Student: The target is the flagellar export chaperone FliS from Desulfurobacterium.

Target sequence: MVNPYLKMDVETASPIRQLVMLYEKAILCMEIAAKAVQENDVKTKINNILRAHDIVRVLNASLDMEKGGEIAKNLRSLYDFIEEALLKVNATDDVELLKRLIEIMSDLKSAWEELESRL

Starting nanobody, numbered sequentially: EVQLQESGGGLVQAGGSLRLSCAASGRTSRIKIMGWFRQAPGKEREFVAEILLLIGLTYYADSVKGRFTISRDNAKNTVYLQMNSLKPEDTAVYYCAASLNIKTKTYYWGQGTQVTVSS

Modelled complex:
Amino acid sequence: MVNPYLKMDVETASPIRQLVMLYEKAILCMEIAAKAVQENDVKTKINNILRAHDIVRVLNASLDMEKGGEIAKNLRSLYDFIEEALLKVNATDDVELLKRLIEIMSDLKSAWEELESRL
Amino acid sequence: EVQLQESGGGLVQAGGSLRLSCAASGRTSRIKIMGWFRQAPGKEREFVAEILLLIGLTYYADSVKGRFTISRDNAKNTVYLQMNSLKPEDTAVYYCAASLNIKTKTYYWGQGTQVTVSS
């Protein structure tokens, strides 16, 4: 198995748990932002989108592109897309795009949880 | 609404290799995981390998780690199982599986392909 997060040593349960916690926080922020868009709460929307964006930037910056192989390349591309899309949601209030981002993050979180359960 | 077609099974001597293929058709854009299970006579179907289609993350049963490799063709909705160093205990019907949900693990199944490893 290729480890895209060598700095975190994701082949043990503790580093995977740390990844899952970051995903949980990002997803929560995106969910709060989605509700804020529907309620026209601009301040809450902006604060939570920017917080989610910062978390995804940390996930993206933590990738080991030298040793993470194709998985790290795929994650980099996906995180780049999510970062851009969050800024677009902030500018356009596209809640359907935000729901798609929540789904992508939730799928990745579930994949890390499955890996954790096998260690 | 997802159909799976396996190929590549057969008879092989212990120590030999086989490569199984599984082509997916139908509503393939919603598939999140593809993989392989196997069932020996008188035994329950058991997990062999899976790949998360979004980023290529792979999971293996302990009994096949280091000997079997799951892969995919990004363009063809096809996954492969390269089986090396085959043992008589690998004899089973191998089923391709696909799931639309990472957590619930509700699978669509192929018809199965027989792999027989002689000593």

Tutor: Every structure and outcome here is a computed prediction, and nothing has been measured.

Student: The first mutant changes the nanobody's Leu52 to Arg and Ile55 to Met in CDR2, and Lys103 to Tyr in CDR3. How does it fare?

Tutor: It is a predicted gain and becomes the best design so far. Leu52 only grazes target Ala111, whereas Arg packs there, hydrogen-bonds to Ser110 and forms a salt bridge with Glu114. Met55 keeps a backbone hydrogen bond to target Asn74 and packing on Leu75 and Leu108, adding Ile71, Ala111 and Trp112. Tyr103 gives up lysine's salt bridge to target Glu113, and binder Lys32 loses its bridges to Glu103 and Asp107. The three substitutions arrive together, so none can take sole credit.

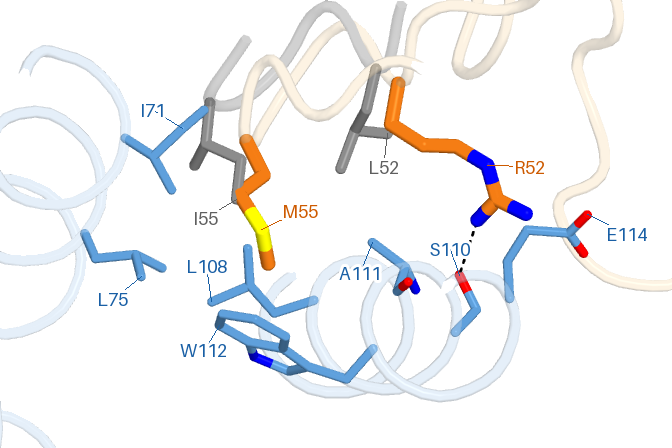
Ile55 to Met and Leu52 to Arg near target Leu108, Trp112 and Glu114, with old side chains gray, new ones orange and target residues blue. Each close-up shows one of several predicted models, with close polar atoms joined by dashes; the discussion ignores those that don't recur across predictions.

Student: What if Arg52 goes back to Leu?

Tutor: The predicted loss is large, with no reliable binding pose. Leucine can make neither the hydrogen bond to target Ser110 nor the salt bridge to Glu114, which suggests this design depends on them.

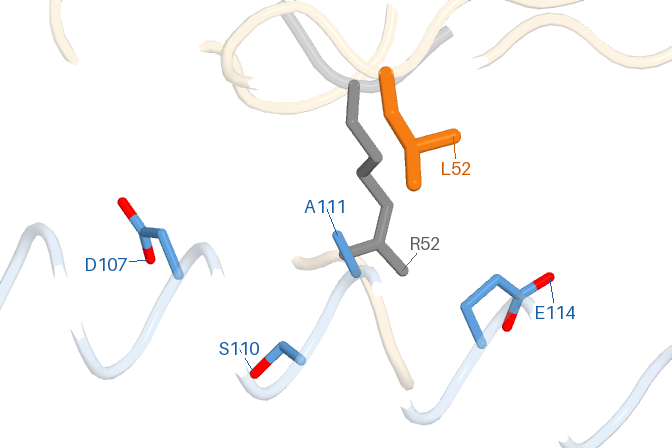
Arg52 to Leu beside target Ser110, Ala111 and Glu114.

Student: And Tyr103 to Phe?

Tutor: That mutant is expected to be a much weaker binder, and it cannot be placed with confidence. Only a hydroxyl is removed, and Tyr103 merely brushes target Ser106, so the contacts don't explain this.

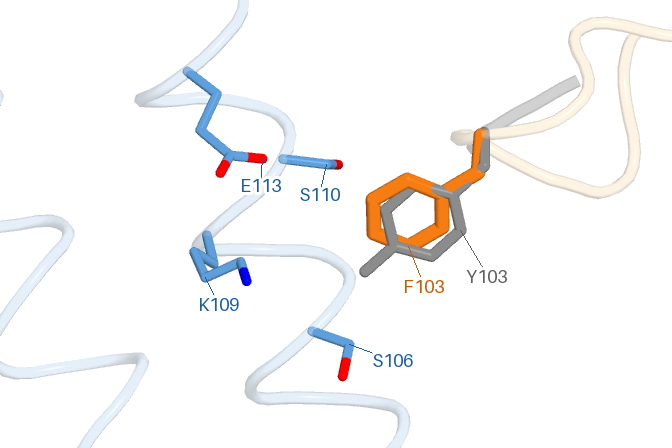
Tyr103 to Phe, overlaid on the earlier pose, near target Ser106 and Ser110.

Student: How about its CDR3 neighbor, Ile102 to Leu?

Tutor: It brings a large predicted loss and an uncertain pose. Ile102 rests against target Asp107. Leucine is the same size but branches farther from the backbone, so shape may matter here.

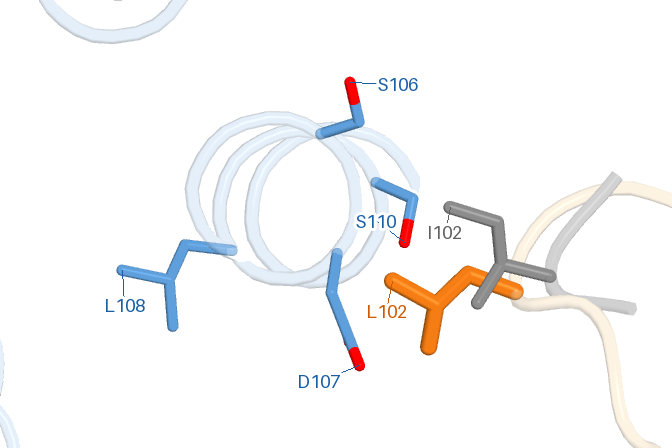
Ile102 to Leu, overlaid on the earlier pose, beside target Asp107 and Ser110.

Student: In CDR2, what does Leu57 to Ala do?

Tutor: Predicted binding falls sharply, and no dependable pose emerges. Leu57 lies against target Ile71, Ala111 and Trp112, and alanine is probably too short to cover that hydrophobic patch.

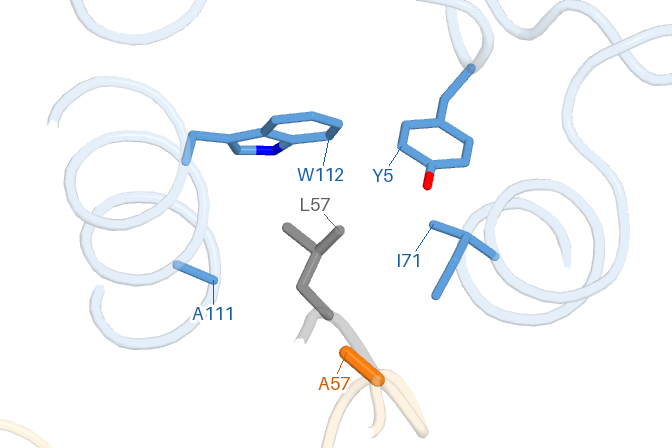
Leu57 to Ala near target Ile71, Ala111 and Trp112.

Student: Suppose we combine Arg52 to Met, Met55 to Leu and Lys105 to Asn.

Tutor: Expect a far weaker binder, without a credible pose. Binder Arg52 and Lys105 both pair with target Glu114, and both replacements are neutral. The hydrophobic contact at 55 changes shape too, so the cause can't be singled out.

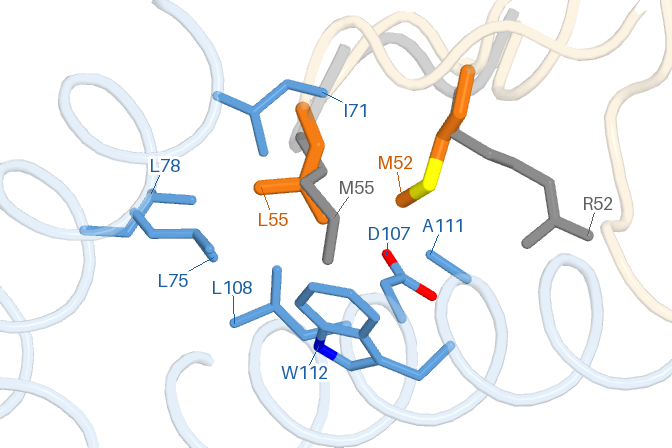
Met55 to Leu and Arg52 to Met near target Leu75, Leu108 and Ala111.

Student: What about Arg52 to Ile, Met55 to Ile and Leu57 to Met?

Tutor: This is a large predicted loss. Ile52 touches target Ala111 but loses Ser110 and Glu114. Ile55 no longer reaches Ile71, Ala111 or Trp112, and Met57 trades Ala111 and Trp112 for Leu115. Binder Lys32 regains its salt bridges, which apparently cannot compensate.

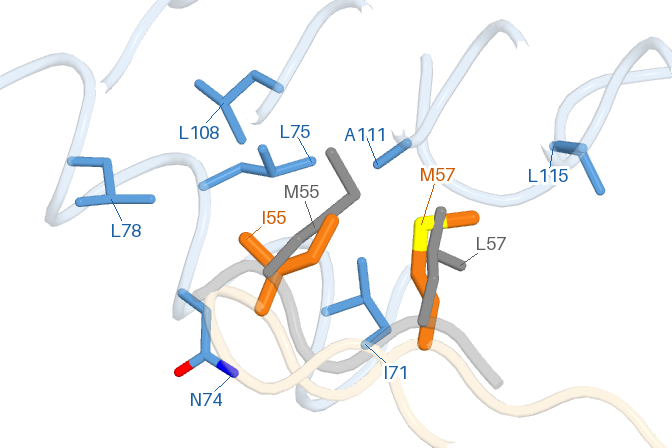
Met55 to Ile and Leu57 to Met near target Ile71, Leu108 and Leu115.

Student: And Met55 to Leu alone?

Tutor: By itself it gives a large predicted loss and leaves the placement unresolved. Methionine's long, flexible chain stretches across target Ile71, Leu75, Leu108, Ala111 and Trp112. Shorter, branched leucine probably cannot follow that surface.

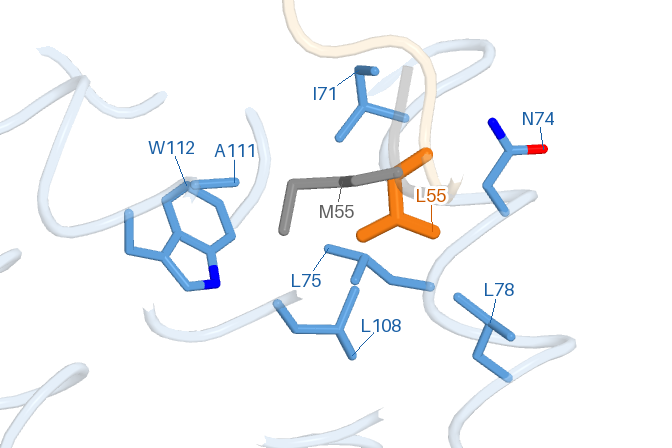
Met55 to Leu, overlaid on the earlier pose, among target Leu75, Leu108 and Trp112.

Student: How do Gly56 to Leu, Leu57 to Val and Ile102 to Glu turn out?

Tutor: The mutant is expected to bind far more weakly and has no convincing pose. Leucine adds bulk where glycine skims target Ile71, valine shortens the reach toward Trp112, and glutamate brings negative charge near Asp107. Any of these could be responsible.

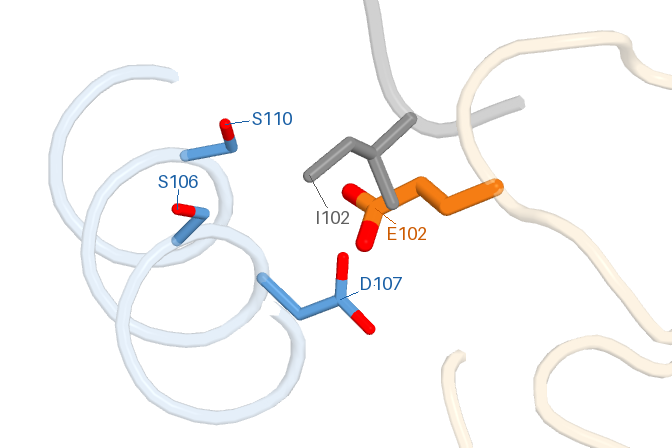
Ile102 to Glu beside target Ser106, Asp107 and Ser110.

Student: What happens with Leu54 to Tyr in CDR2?

Tutor: A large loss is predicted. Leu54 nestles against target Leu78, Asp107 and Leu108, but tyrosine keeps only Asp107. Its ring seems a poor fit against those leucines, even though binder Lys32 recovers a salt bridge to target Glu103.

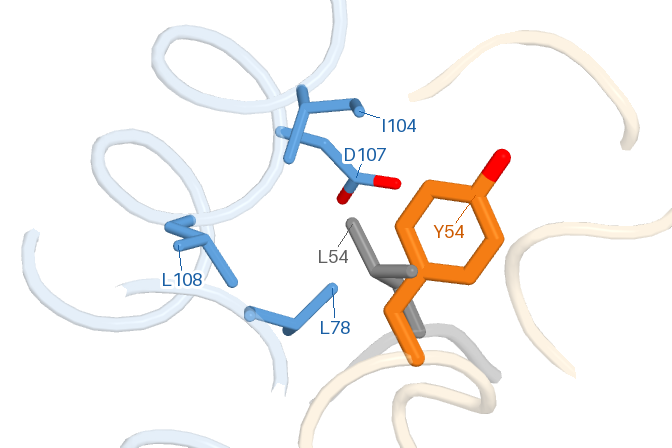
Leu54 to Tyr near target Leu78, Asp107 and Leu108.

Student: Take Arg52 to Leu, Tyr59 to Asp and Lys105 to Gln together.

Tutor: They give a much weaker predicted binder with no trustworthy pose. Tyr59 hydrogen-bonds to the backbone of target Ala111 and packs on Glu114, Leu115 and Arg118. Aspartate removes that ring, while both positive partners of Glu114 disappear. Since Leu52 alone is already damaging, the cost of the other two is unclear.

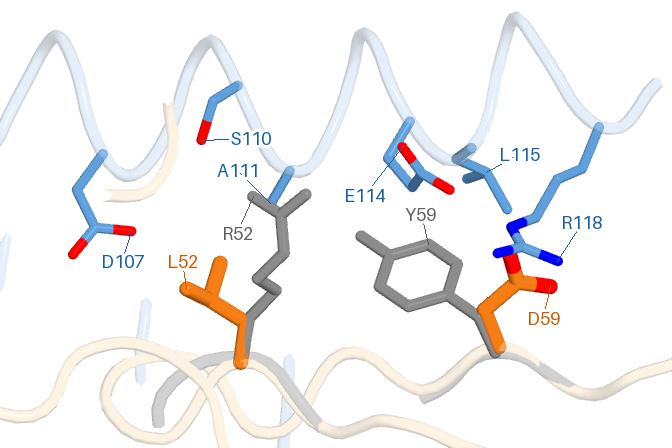
Tyr59 to Asp and Arg52 to Leu, overlaid on the earlier pose, near target Glu114, Leu115 and Arg118.

Student: And Arg52 to Lys, Leu57 to Pro and Ile102 to Asn?

Tutor: The result is a large predicted loss, with the pose in doubt. Lysine keeps the charge but may not span target Ser110 and Glu114 as arginine does. Proline could distort CDR2, and asparagine makes the contact with target Asp107 polar, so lysine can't be judged separately.

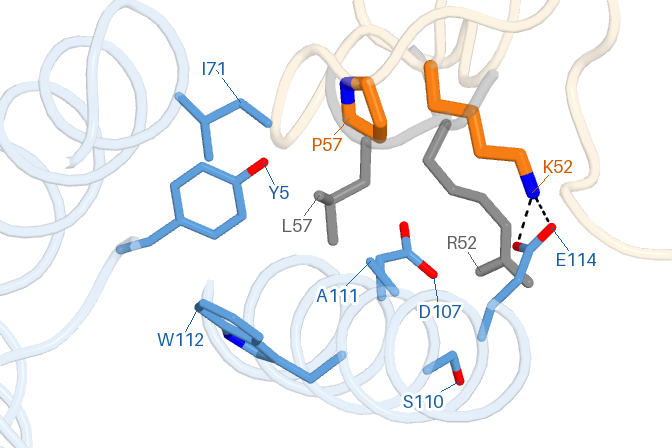
Arg52 to Lys and Leu57 to Pro near target Ser110, Trp112 and Glu114.

Student: What of Leu54 to Ala, Leu57 to Val and Tyr59 to Asn?

Tutor: This mutant is expected to be much weaker, and finds no settled placement. All three side chains shrink, presumably giving up packing on target Leu78, Leu108, Trp112 and Leu115.

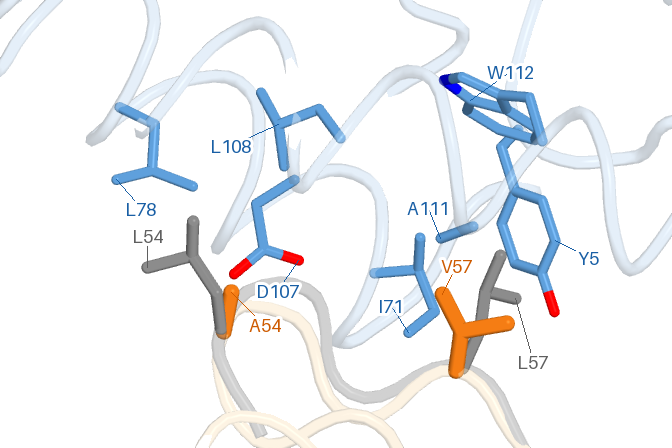
Leu54 to Ala and Leu57 to Val, overlaid on the earlier pose, near target Leu78, Leu108 and Trp112.

Student: How does Ile102 to Val compare?

Tutor: It is expected to be a stronger binder and becomes the best design so far. Valine keeps the contact with target Asp107 and adds Ser110. Binder Tyr103 now packs on Ser110 too and hydrogen-bonds to the backbone of Ser106. Unlike leucine, valine preserves isoleucine's branch next to the backbone, and being smaller may let CDR3 sit closer.

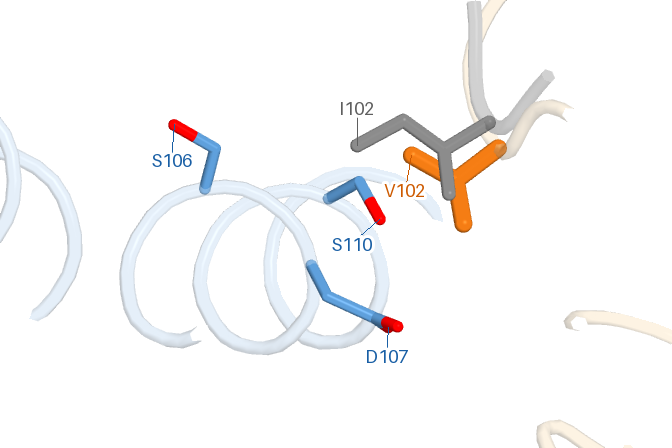
Ile102 to Val beside target Ser106, Asp107 and Ser110.

Student: From there, what about Arg52 to Thr, Met55 to Ile and Tyr103 to Arg?

Tutor: That is a large predicted loss. Thr52 makes no lasting contact, Ile55 loses target Ile71 and Trp112, and binder Leu57 also slips off Trp112. Arg103 forms a salt bridge with target Glu114 and binder Lys32 regains its bridges, but these charge pairs don't appear to replace the CDR2 contacts.

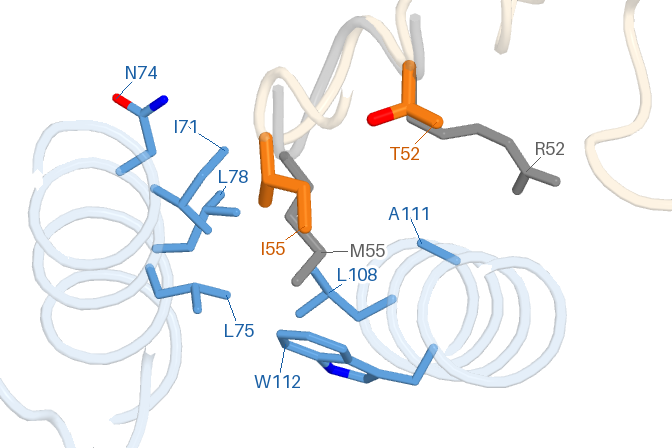
Met55 to Ile and Arg52 to Thr near target Ile71, Ala111 and Trp112.

Student: And Thr104 to Gly in CDR3?

Tutor: It gives a predicted gain and is kept. Neither residue touches the target consistently, so the effect is probably indirect. Binder Tyr103 exchanges its hydrogen bond to target Ser106 for packing and a hydrogen bond with Glu113, perhaps because glycine lets the loop bend differently.

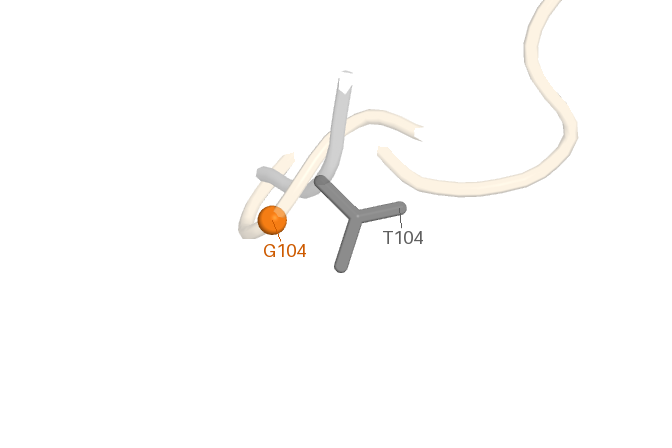
Thr104 to Gly, with no target residue near enough to be drawn.

Student: Which design is best overall?

Tutor: The one carrying Leu52 to Arg, Ile55 to Met, Ile102 to Val, Lys103 to Tyr and Thr104 to Gly. It is expected to be a far stronger binder than the starting nanobody, and its interface is predicted with confidence.

Final sequence: EVQLQESGGGLVQAGGSLRLSCAASGRTSRIKIMGWFRQAPGKEREFVAEIRLLMGLTYYADSVKGRFTISRDNAKNTVYLQMNSLKPEDTAVYYCAASLNVYGKTYYWGQGTQVTVSS

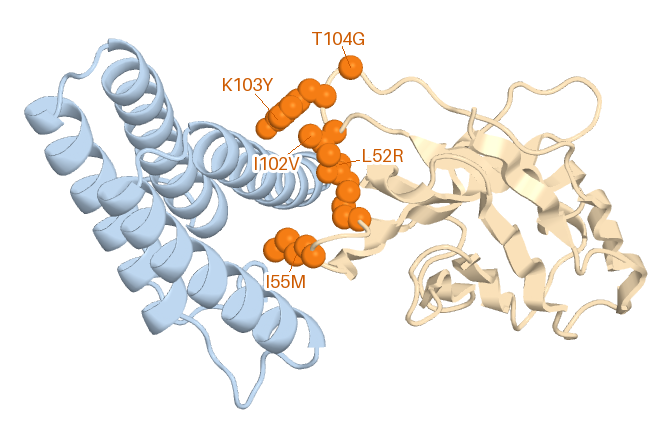
The whole final complex, with the target pale blue, the binder pale orange and side chains that differ from the start as orange spheres.

Student: So what does this target want from a binder?

Tutor: The predictions favor a CDR2 that closely fits the hydrophobic face of the target's helices: Leu54 against target Leu78, Ile104 and Leu108, flexible Met55 across Leu75, Leu108 and Trp112, and Leu57 on Ile71 and Trp112. Alongside, binder Arg52 links target Ser110 and Glu114. Binder Tyr59 and framework Phe47 pack on target Arg118, though neither is tested alone.

In CDR3, they favor small, branched Val102 against target Asp107 and Ser110, Tyr103 with its hydroxyl near target Glu113, and glycine at 104. They disfavor tyrosine at 54, leucine at 52, 55 or 102, alanine at 57, phenylalanine at 103, and trading the CDR2 fit for salt bridges elsewhere.